Designing a minibinder for a Bacteroidota phosphoesterase

The target is a phosphoesterase from Bacteroidota, possibly one domain of a longer protein. Its site poses a mixed chemical problem: nonpolar patches lie among basic and acidic side chains, and two stretches of backbone are open to hydrogen bonding. A binder has to cover the greasy parts, pair the charges and meet the backbone, all at once. Every structure and binding effect described here is computed by a model; none is a laboratory measurement.

Target sequence: MKIGIISDTHNFLPDTAERYLKKCDEIWHAGDIGSLDLLNKIKNISFTRAVSGNIDGEIVRSEVNEFEFFKIKNIKILIIHIAGKIKVYNAKTRNLIRKNKPDILVCGHSHILKVANDEKFNLLYINPGAAGKVGFQREKTMIIFNIKKRIEDMQVIKLYK

Starting binder, 63 residues: EPFTLERDGDDTIIRFGQEAFDKLKDWEGTLELTRSEETSPEEFLDLFSEVFEAAEKKKEKSQ

In silico complex, binder last:
Amino acid sequence: MKIGIISDTHNFLPDTAERYLKKCDEIWHAGDIGSLDLLNKIKNISFTRAVSGNIDGEIVRSEVNEFEFFKIKNIKILIIHIAGKIKVYNAKTRNLIRKNKPDILVCGHSHILKVANDEKFNLLYINPGAAGKVGFQREKTMIIFNIKKRIEDMQVIKLYK
Amino acid sequence: EPFTLERDGDDTIIRFGQEAFDKLKDWEGTLELTRSEETSPEEFLDLFSEVFEAAEKKKEKSQ
Repeated sequence: MKIGIISDTHNFLPDTAERYLKKCDEIWHAGDIGSLDLLNKIKNISFTRAVSGNIDGEIVRSEVNEFEFFKIKNIKILIIHIAGKIKVYNAKTRNLIRKNKPDILVCGHSHILKVANDEKFNLLYINPGAAGKVGFQREKTMIIFNIKKRIEDMQVIKLYK
Repeated sequence: EPFTLERDGDDTIIRFGQEAFDKLKDWEGTLELTRSEETSPEEFLDLFSEVFEAAEKKKEKSQ
């Protein structure tokens, strides 16, 4: 199963990102989508799991939850836009981690690409960075990997315009 | 090799070697890119390699 992970699109999705996402079985969007039109565009590419972010208005928030927890092939995934600092987290995220014991935590908000092992909570922490053009970061990024018995073939994609 | 660089048009793809990724998952390491400035594809790859090498050295010392 091929997964595409994006975040912080802020109502802009690069055309080349769409090309990579078309090859994915699922798309995970970690929040700050920007508009219902963009959310629907992403859903039309492939099956989408999306959460709301701090900039998303009432219309987008009516279509997505603040977090998503699900399983793929015995791998447990938590997606939440604002997670707090790795190994500490904010109270909401920490409670969800303790309740659900995710193997993978996906977040956004900081626009900072980060992939790290959290041995304290026994999970893989992923922030895919920002795919959109809003913010001070010049690097637009997304992540792709395969889920089989484990994560395989992880790719970080630096997007040009 | 822990990472490989691929080009797809103007985009840059950094592909994790499976061994490097498996080591990341089993260790007290962090792969983080915080640069706010645009980098060349080769500089982007070097940042990943430097972070990975630093984490490998830290793990070896903690044995």

In the starting model, the binder's second strand (T12, I14, F16) pairs backbone to backbone with the target's K158, V156 and M154, while loop residues L31 and L33 do the same with V115 and L113. Around them, D8 and D11 face the target's R19, D22 faces R150, R15 faces D153 and E32 faces K114. F21, F44 and F48 supply aromatic surface. Each variant below changes the current lead, which at first is this starting design.

1. Q: What happens with W to G at position 27, in the loop after the binder's first helix?
A: Predicted affinity is higher, and the edit is carried forward. W27 only grazes the target's N117, and G27 does little more, grazing N117 and E119. A large aromatic side chain with so little to cover is probably no great loss. Elsewhere, the binder's D8 swaps its salt bridge with the target's R19 for one with the target's K23.

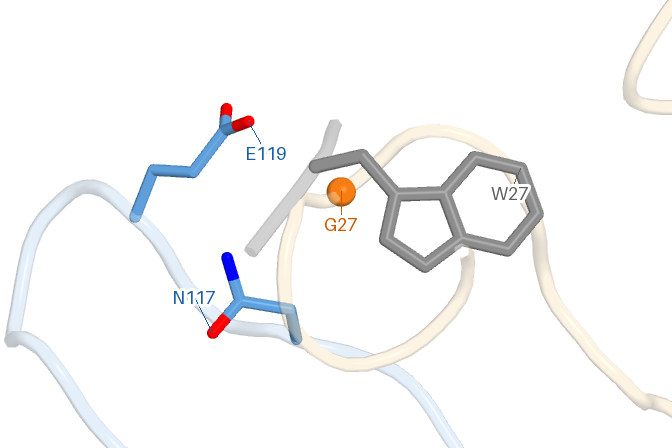
W27G, with the old side chain gray, the new one orange and the target's N117 and E119 blue. In every panel, a dashed line is a polar contact in that particular model; the description keeps to bonds found in a majority of the models.

2. Q: What does I to V at position 14, in the middle of the second strand, do?
A: Computed binding stays about level, so the current lead is unchanged. Both residues keep the backbone-to-backbone hydrogen bond with the target's V156. Valine is only slightly smaller than isoleucine and equally nonpolar, which probably explains the tolerance.

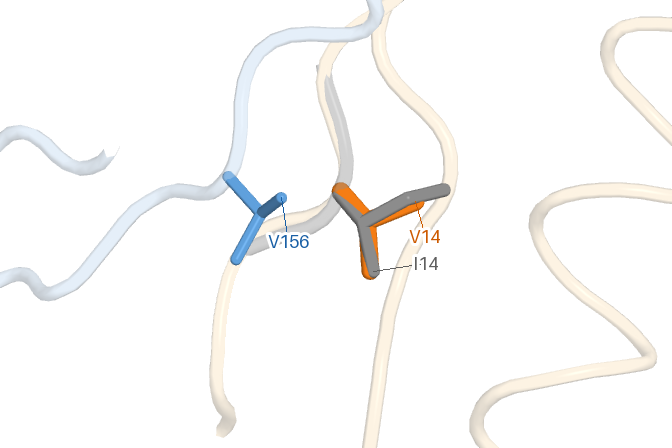
I14V beside the target's V156.

3. Q: On the first helix, how does the pair F to M at position 21 and K to E at position 25 fare?
A: It ranks far lower in the predictions, and neither edit is kept. M21 still touches the target's I151 and M154, as F21 does. K25 sits near R150, positive beside positive, and its backbone bonds to N117; E25 loses that bond but gains a salt bridge with R150. The listed contacts do not explain so large a drop, and the pair cannot show which edit is responsible.

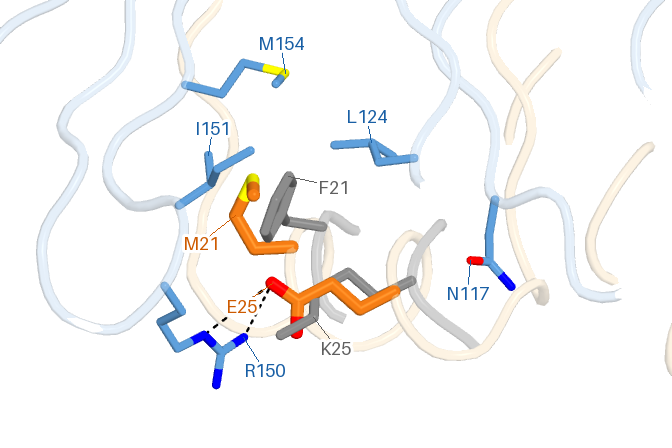
F21M and K25E, with the target's N117, L124, R150, I151 and M154.

4. Q: What if position 21 goes from F to Y while position 31, in the loop that pairs with the target, goes from L to G?
A: The modelled interface deteriorates sharply, and the current lead stands. F21 rests against the target's I151 and M154; L31 covers L113 and V115 and shares a backbone hydrogen bond with V115. The model cannot place the variant reliably, so its new contacts are unknown. Glycine has no side chain to cover those nonpolar residues, a likely cost, but the share due to each edit remains open.

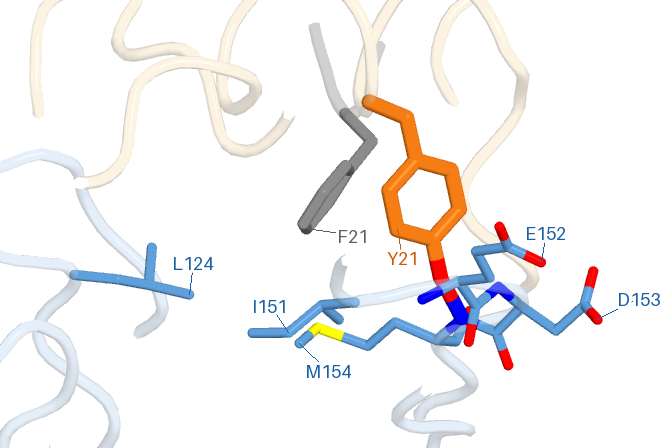
F21Y, with the target's L124, I151, E152, D153 and M154.

5. Q: What is the effect of E to Y at position 32, next along that loop?
A: Predicted affinity is much lower, and the edit is dropped. E32 lies against the target's K114 and forms a salt bridge with it. Tyrosine carries no negative charge to answer the lysine, which may be the main loss, though the variant's placement is too uncertain to read its contacts.

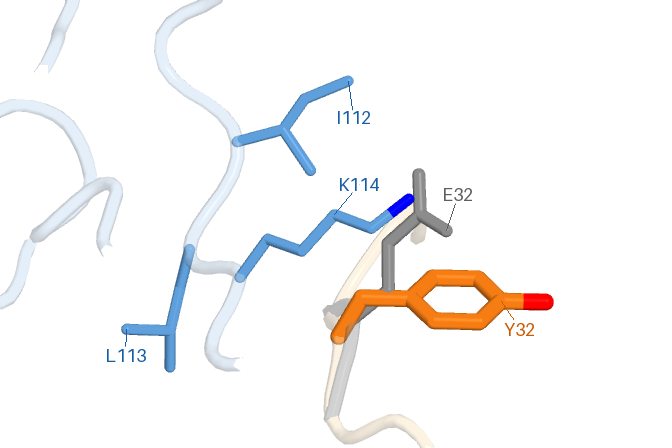
E32Y, with the target's I112, L113 and K114.

6. Q: How do I to V at position 14 and F to T at position 44, on the second helix, behave together?
A: Computed binding goes down by a large margin, and both edits are left out. V14 keeps its backbone bond to the target's V156. F44 covers E139, T141, V156 and K158, whereas T44 reaches only K158, with a hydrogen bond. Because I14V alone changes almost nothing in this same lead, the loss points to F44T, probably because threonine is too small to replace the aromatic surface.

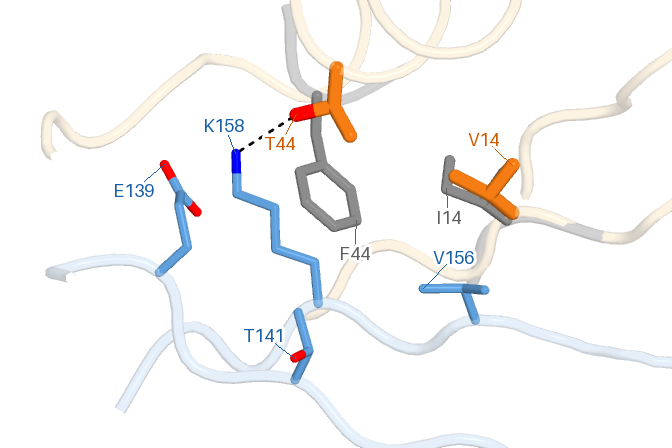
F44T and I14V, with the target's E139, T141, V156 and K158.

7. Q: What do D to A at position 11 and F to I at position 16, both on the second strand, do together?
A: The modelled interface improves, and both edits join the current lead. D11 has salt bridges with the target's R19 and K161 and a hydrogen bond to Y20; A11 keeps only contact with Y20. I16 retains F16's backbone bond and side-chain contact with M154. D8 returns to its salt bridge with R19, which may offset the charge lost at 11. The gain belongs to the pair, since neither edit is tested alone.

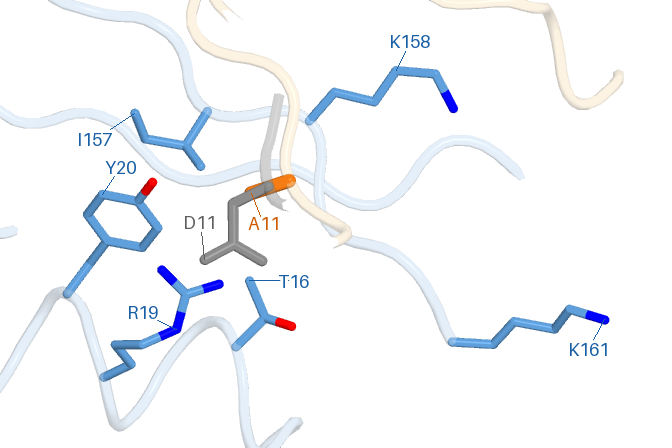
D11A, with the target's T16, R19, Y20, I157, K158 and K161.

8. Q: What does E to D at position 28, in the loop after the first helix, change?
A: Predicted affinity decreases greatly, and E28 stays. E28 has no lasting contact with the target in the current lead, while D28 sits near the target's E119, negative beside negative. That repulsion may contribute, but both residues are acidic, so it hardly accounts for the size of the drop.

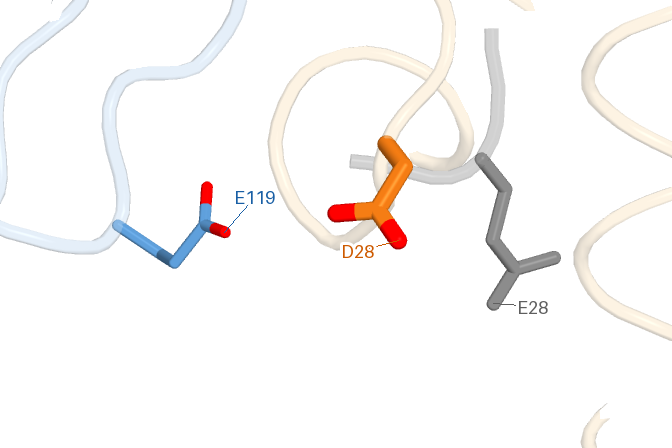
E28D near the target's E119.

9. Q: What follows from D to Y at position 8, on the first strand, combined with E to Y at position 32?
A: This variant ranks far lower in the predictions, and both acids are retained. D8 pairs with the target's R19 by salt bridge and backbone hydrogen bond, and also bonds to Y20; E32 again pairs with K114. Two negative charges facing basic residues disappear, a plausible cause. E32Y is already very costly alone in an earlier lead, so the share due to D8Y is unclear, and the model gives no dependable placement for either tyrosine.

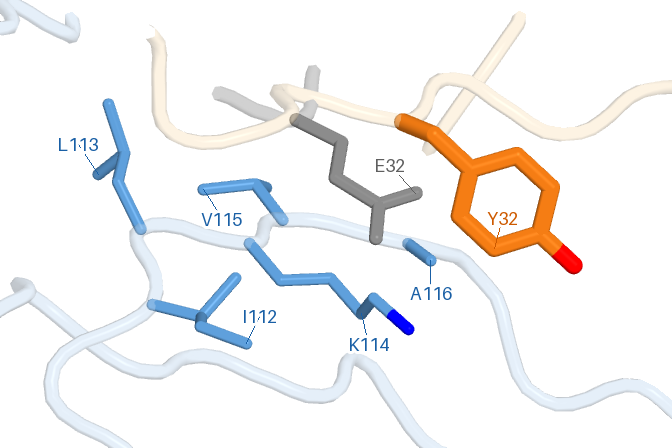
E32Y, with the target's I112, L113, K114, V115 and A116.

10. Q: How does the model judge R to Y at position 15, on the second strand, with F to Y at position 44?
A: Computed binding falls steeply, and neither edit is adopted. R15 has a salt bridge with the target's D153 and contact with Q155; Y15 keeps only the latter. F44 covers E139, T141, V156 and K158, but Y44 retains K158 alone. Lost charge pairing and lost nonpolar cover could both matter, and the variant does not separate them.

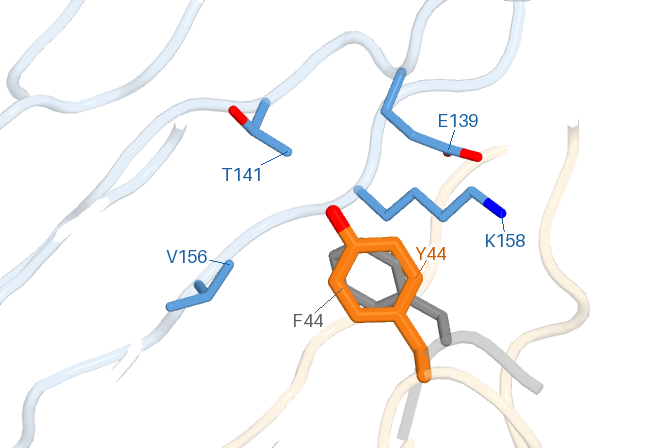
F44Y, with the target's E139, T141, V156 and K158.

11. Q: What happens with T to L at position 39, in the loop before the second helix?
A: Predicted affinity increases, and L39 enters the current lead. The backbone hydrogen bonds to the target's E139 and K158 survive. T39's additional hydrogen bond to E139 gives way to side-chain contact with the same residue. Leucine's larger nonpolar surface may help, even though F44 loses its contact with E139 and F48 its contact with V156.

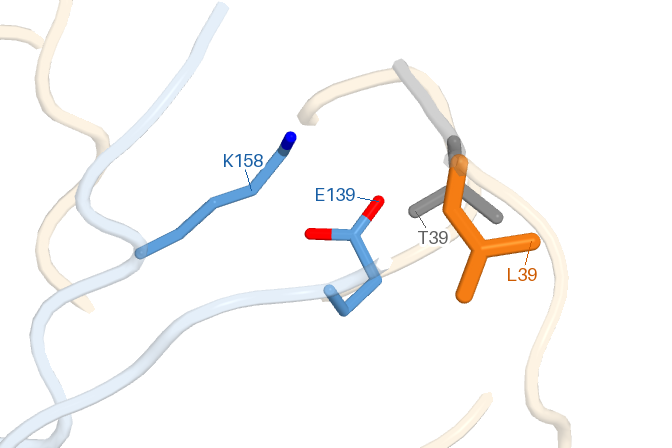
T39L, with the target's E139 and K158.

12. Q: What do K to L at position 25 and G to N at position 29 do as a pair?
A: The modelled interface deteriorates badly, and both edits are discarded. K25 only brushes the target's N117, while L25 settles against L124, a nonpolar match. G29 has no lasting contact; N29 lightly meets V115, A116 and N117. These contacts look no poorer than before, so they do not explain the result, nor does the pair assign it.

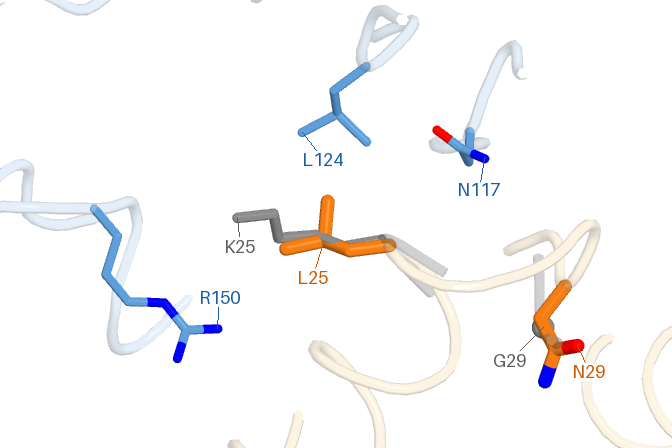
K25L and G29N, with the target's N117, L124 and R150.

13. Q: How does L to M at position 39 combine with F to W at position 48, on the second helix?
A: Predicted affinity is far lower, and L39 and F48 remain. M39 keeps the backbone bond to the target's E139 but loses the one to K158 and the side-chain contact with E139. F48 touches L113, while W48 shifts to V156. The weaker hold at 39 may contribute, but the two edits are not separated.

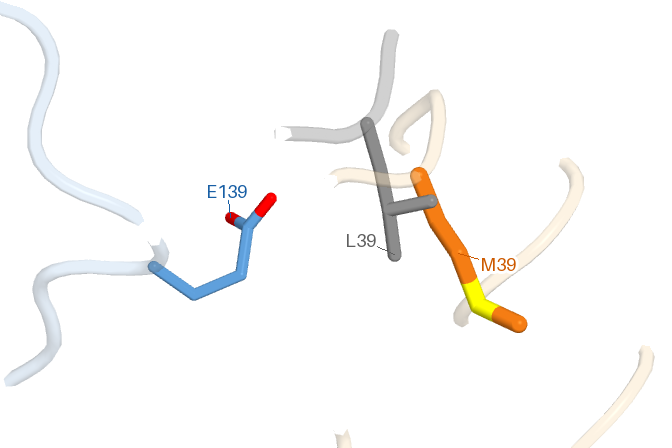
L39M beside the target's E139.

14. Q: What does G to N at position 29 do by itself?
A: It ranks lower in the predictions, a plain loss rather than a large one, and G29 stays. Neither residue has a lasting contact with the target, so the interface does not say why; glycine's flexibility may suit this loop. In the same lead, the pairing with K25L fares much worse, which suggests that K25L adds a cost of its own.

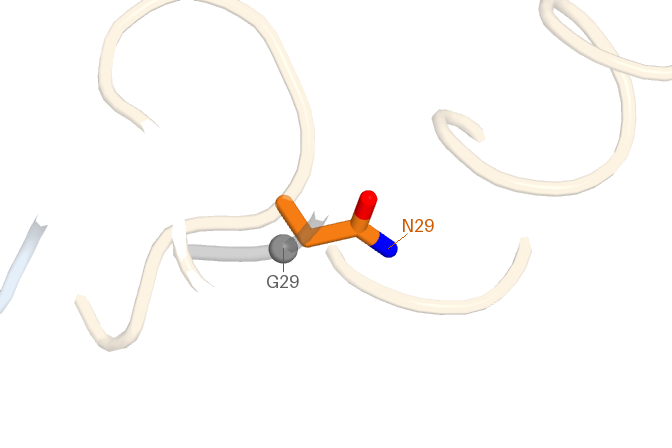
G29N, with no target residue close enough to be drawn.

15. Q: Does S to T at position 40, just after L39, matter?
A: Computed binding is about the same, so the current lead does not change. Both residues merely skim the target's K158. They are small and carry a hydroxyl group, so a near-neutral result is unsurprising.

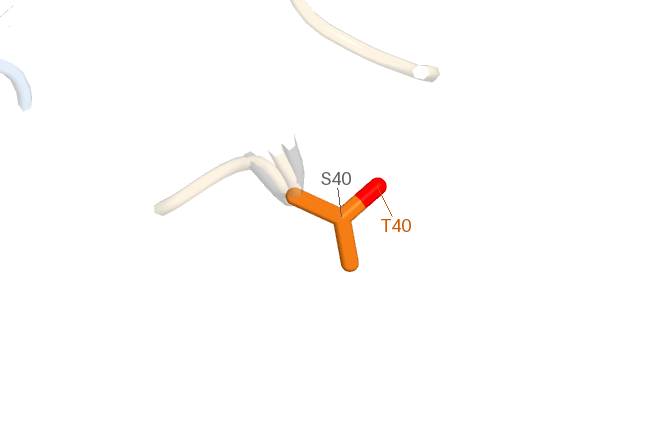
S40T, with no target residue close enough to be drawn.

16. Q: With L39 now in place, what does E to D at position 28 do?
A: Predicted affinity is lower, a plain drop, and E28 is kept. Here neither acid has a lasting contact with the target, and L24 and T30 even gain contact with A116. Repulsion from E119 is not seen this time, so the cause stays unexplained.

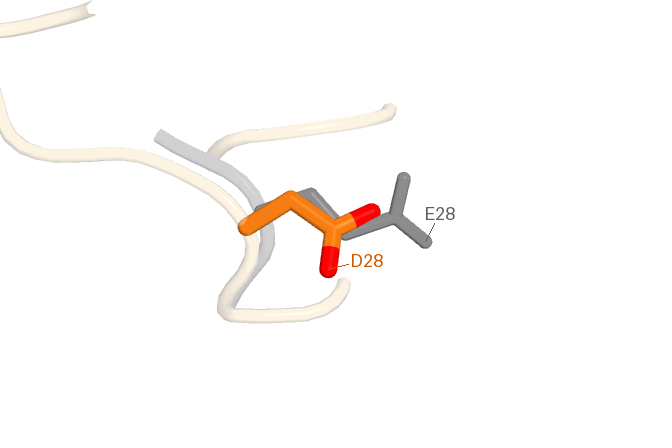
E28D, with no target residue close enough to be drawn.

17. Q: What is the outcome of K to V at position 25 with L to W at position 31?
A: Computed binding goes down sharply, and neither edit is taken up. V25 gains a backbone hydrogen bond to the target's N117. W31 keeps L31's backbone pairing with V115 and touches L113 and M154 as well. Yet contacts from L33, R35 and S36 to F136 and Q137 vanish, so the bulkier tryptophan may disturb the neighboring loop. The pair leaves the blame undivided.

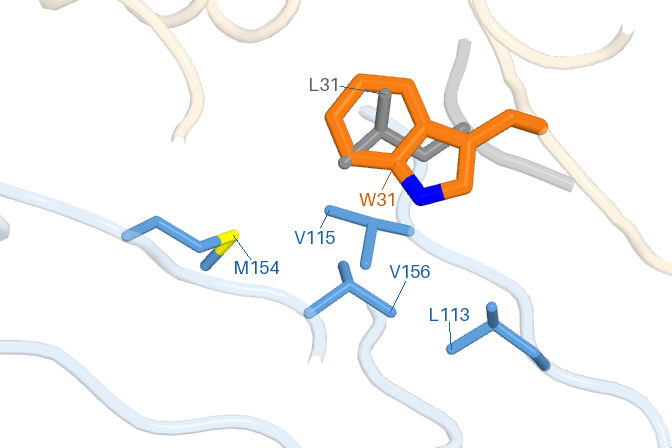
L31W, with the target's L113, V115, M154 and V156.

The overall best is therefore the variant with L39, which carries W27G, D11A, F16I and T39L. Its predicted affinity is much higher than the starting design's.

Final binder sequence: EPFTLERDGDATIIRIGQEAFDKLKDGEGTLELTRSEELSPEEFLDLFSEVFEAAEKKKEKSQ

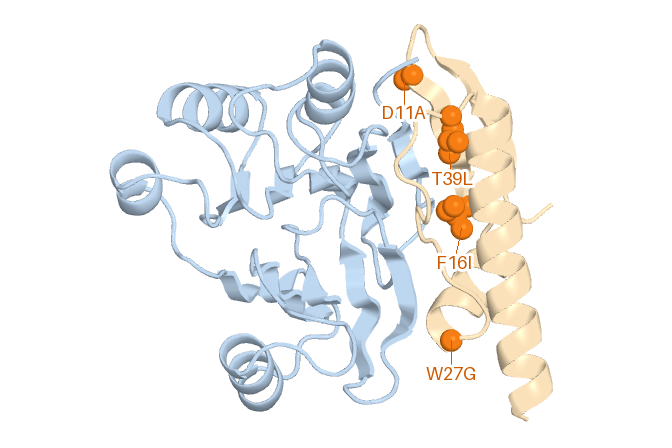
The whole final complex, with the target pale blue, the binder pale orange and the side chains that differ from the start shown as orange spheres.

What does this target want from a binder? The predictions favor a backbone frame: positions 12, 14 and 16 along the target's K158, V156 and M154, and positions 31, 33 and 36 along V115, L113 and R138. Branched nonpolar residues suit 14 and 16, though F16I is tested only alongside D11A.

Around that frame, the model favors matched charges. An acid at 32 for K114 has the clearest support, since its loss alone is very costly. An acid at 8 for R19 and a base at 15 for D153 look sensible, but their replacements come only in pairs. D22 faces R150 and is never varied.

For nonpolar cover, phenylalanine at 44 is strongly favored: threonine and tyrosine both lose most of its contacts, and the threonine case is nearly isolated. Leucine at 39 is favored over threonine, with methionine unresolved. Keeping F21, L31 and F48 is the cautious choice, as every change there comes with another edit.

The predictions advise against tyrosine at 32, and against asparagine at 29 or aspartate at 28, even though those two loop positions have little steady contact. Glycine is favored over tryptophan at 27. Added contacts alone are a poor guide: several variants gain some and still rank far lower.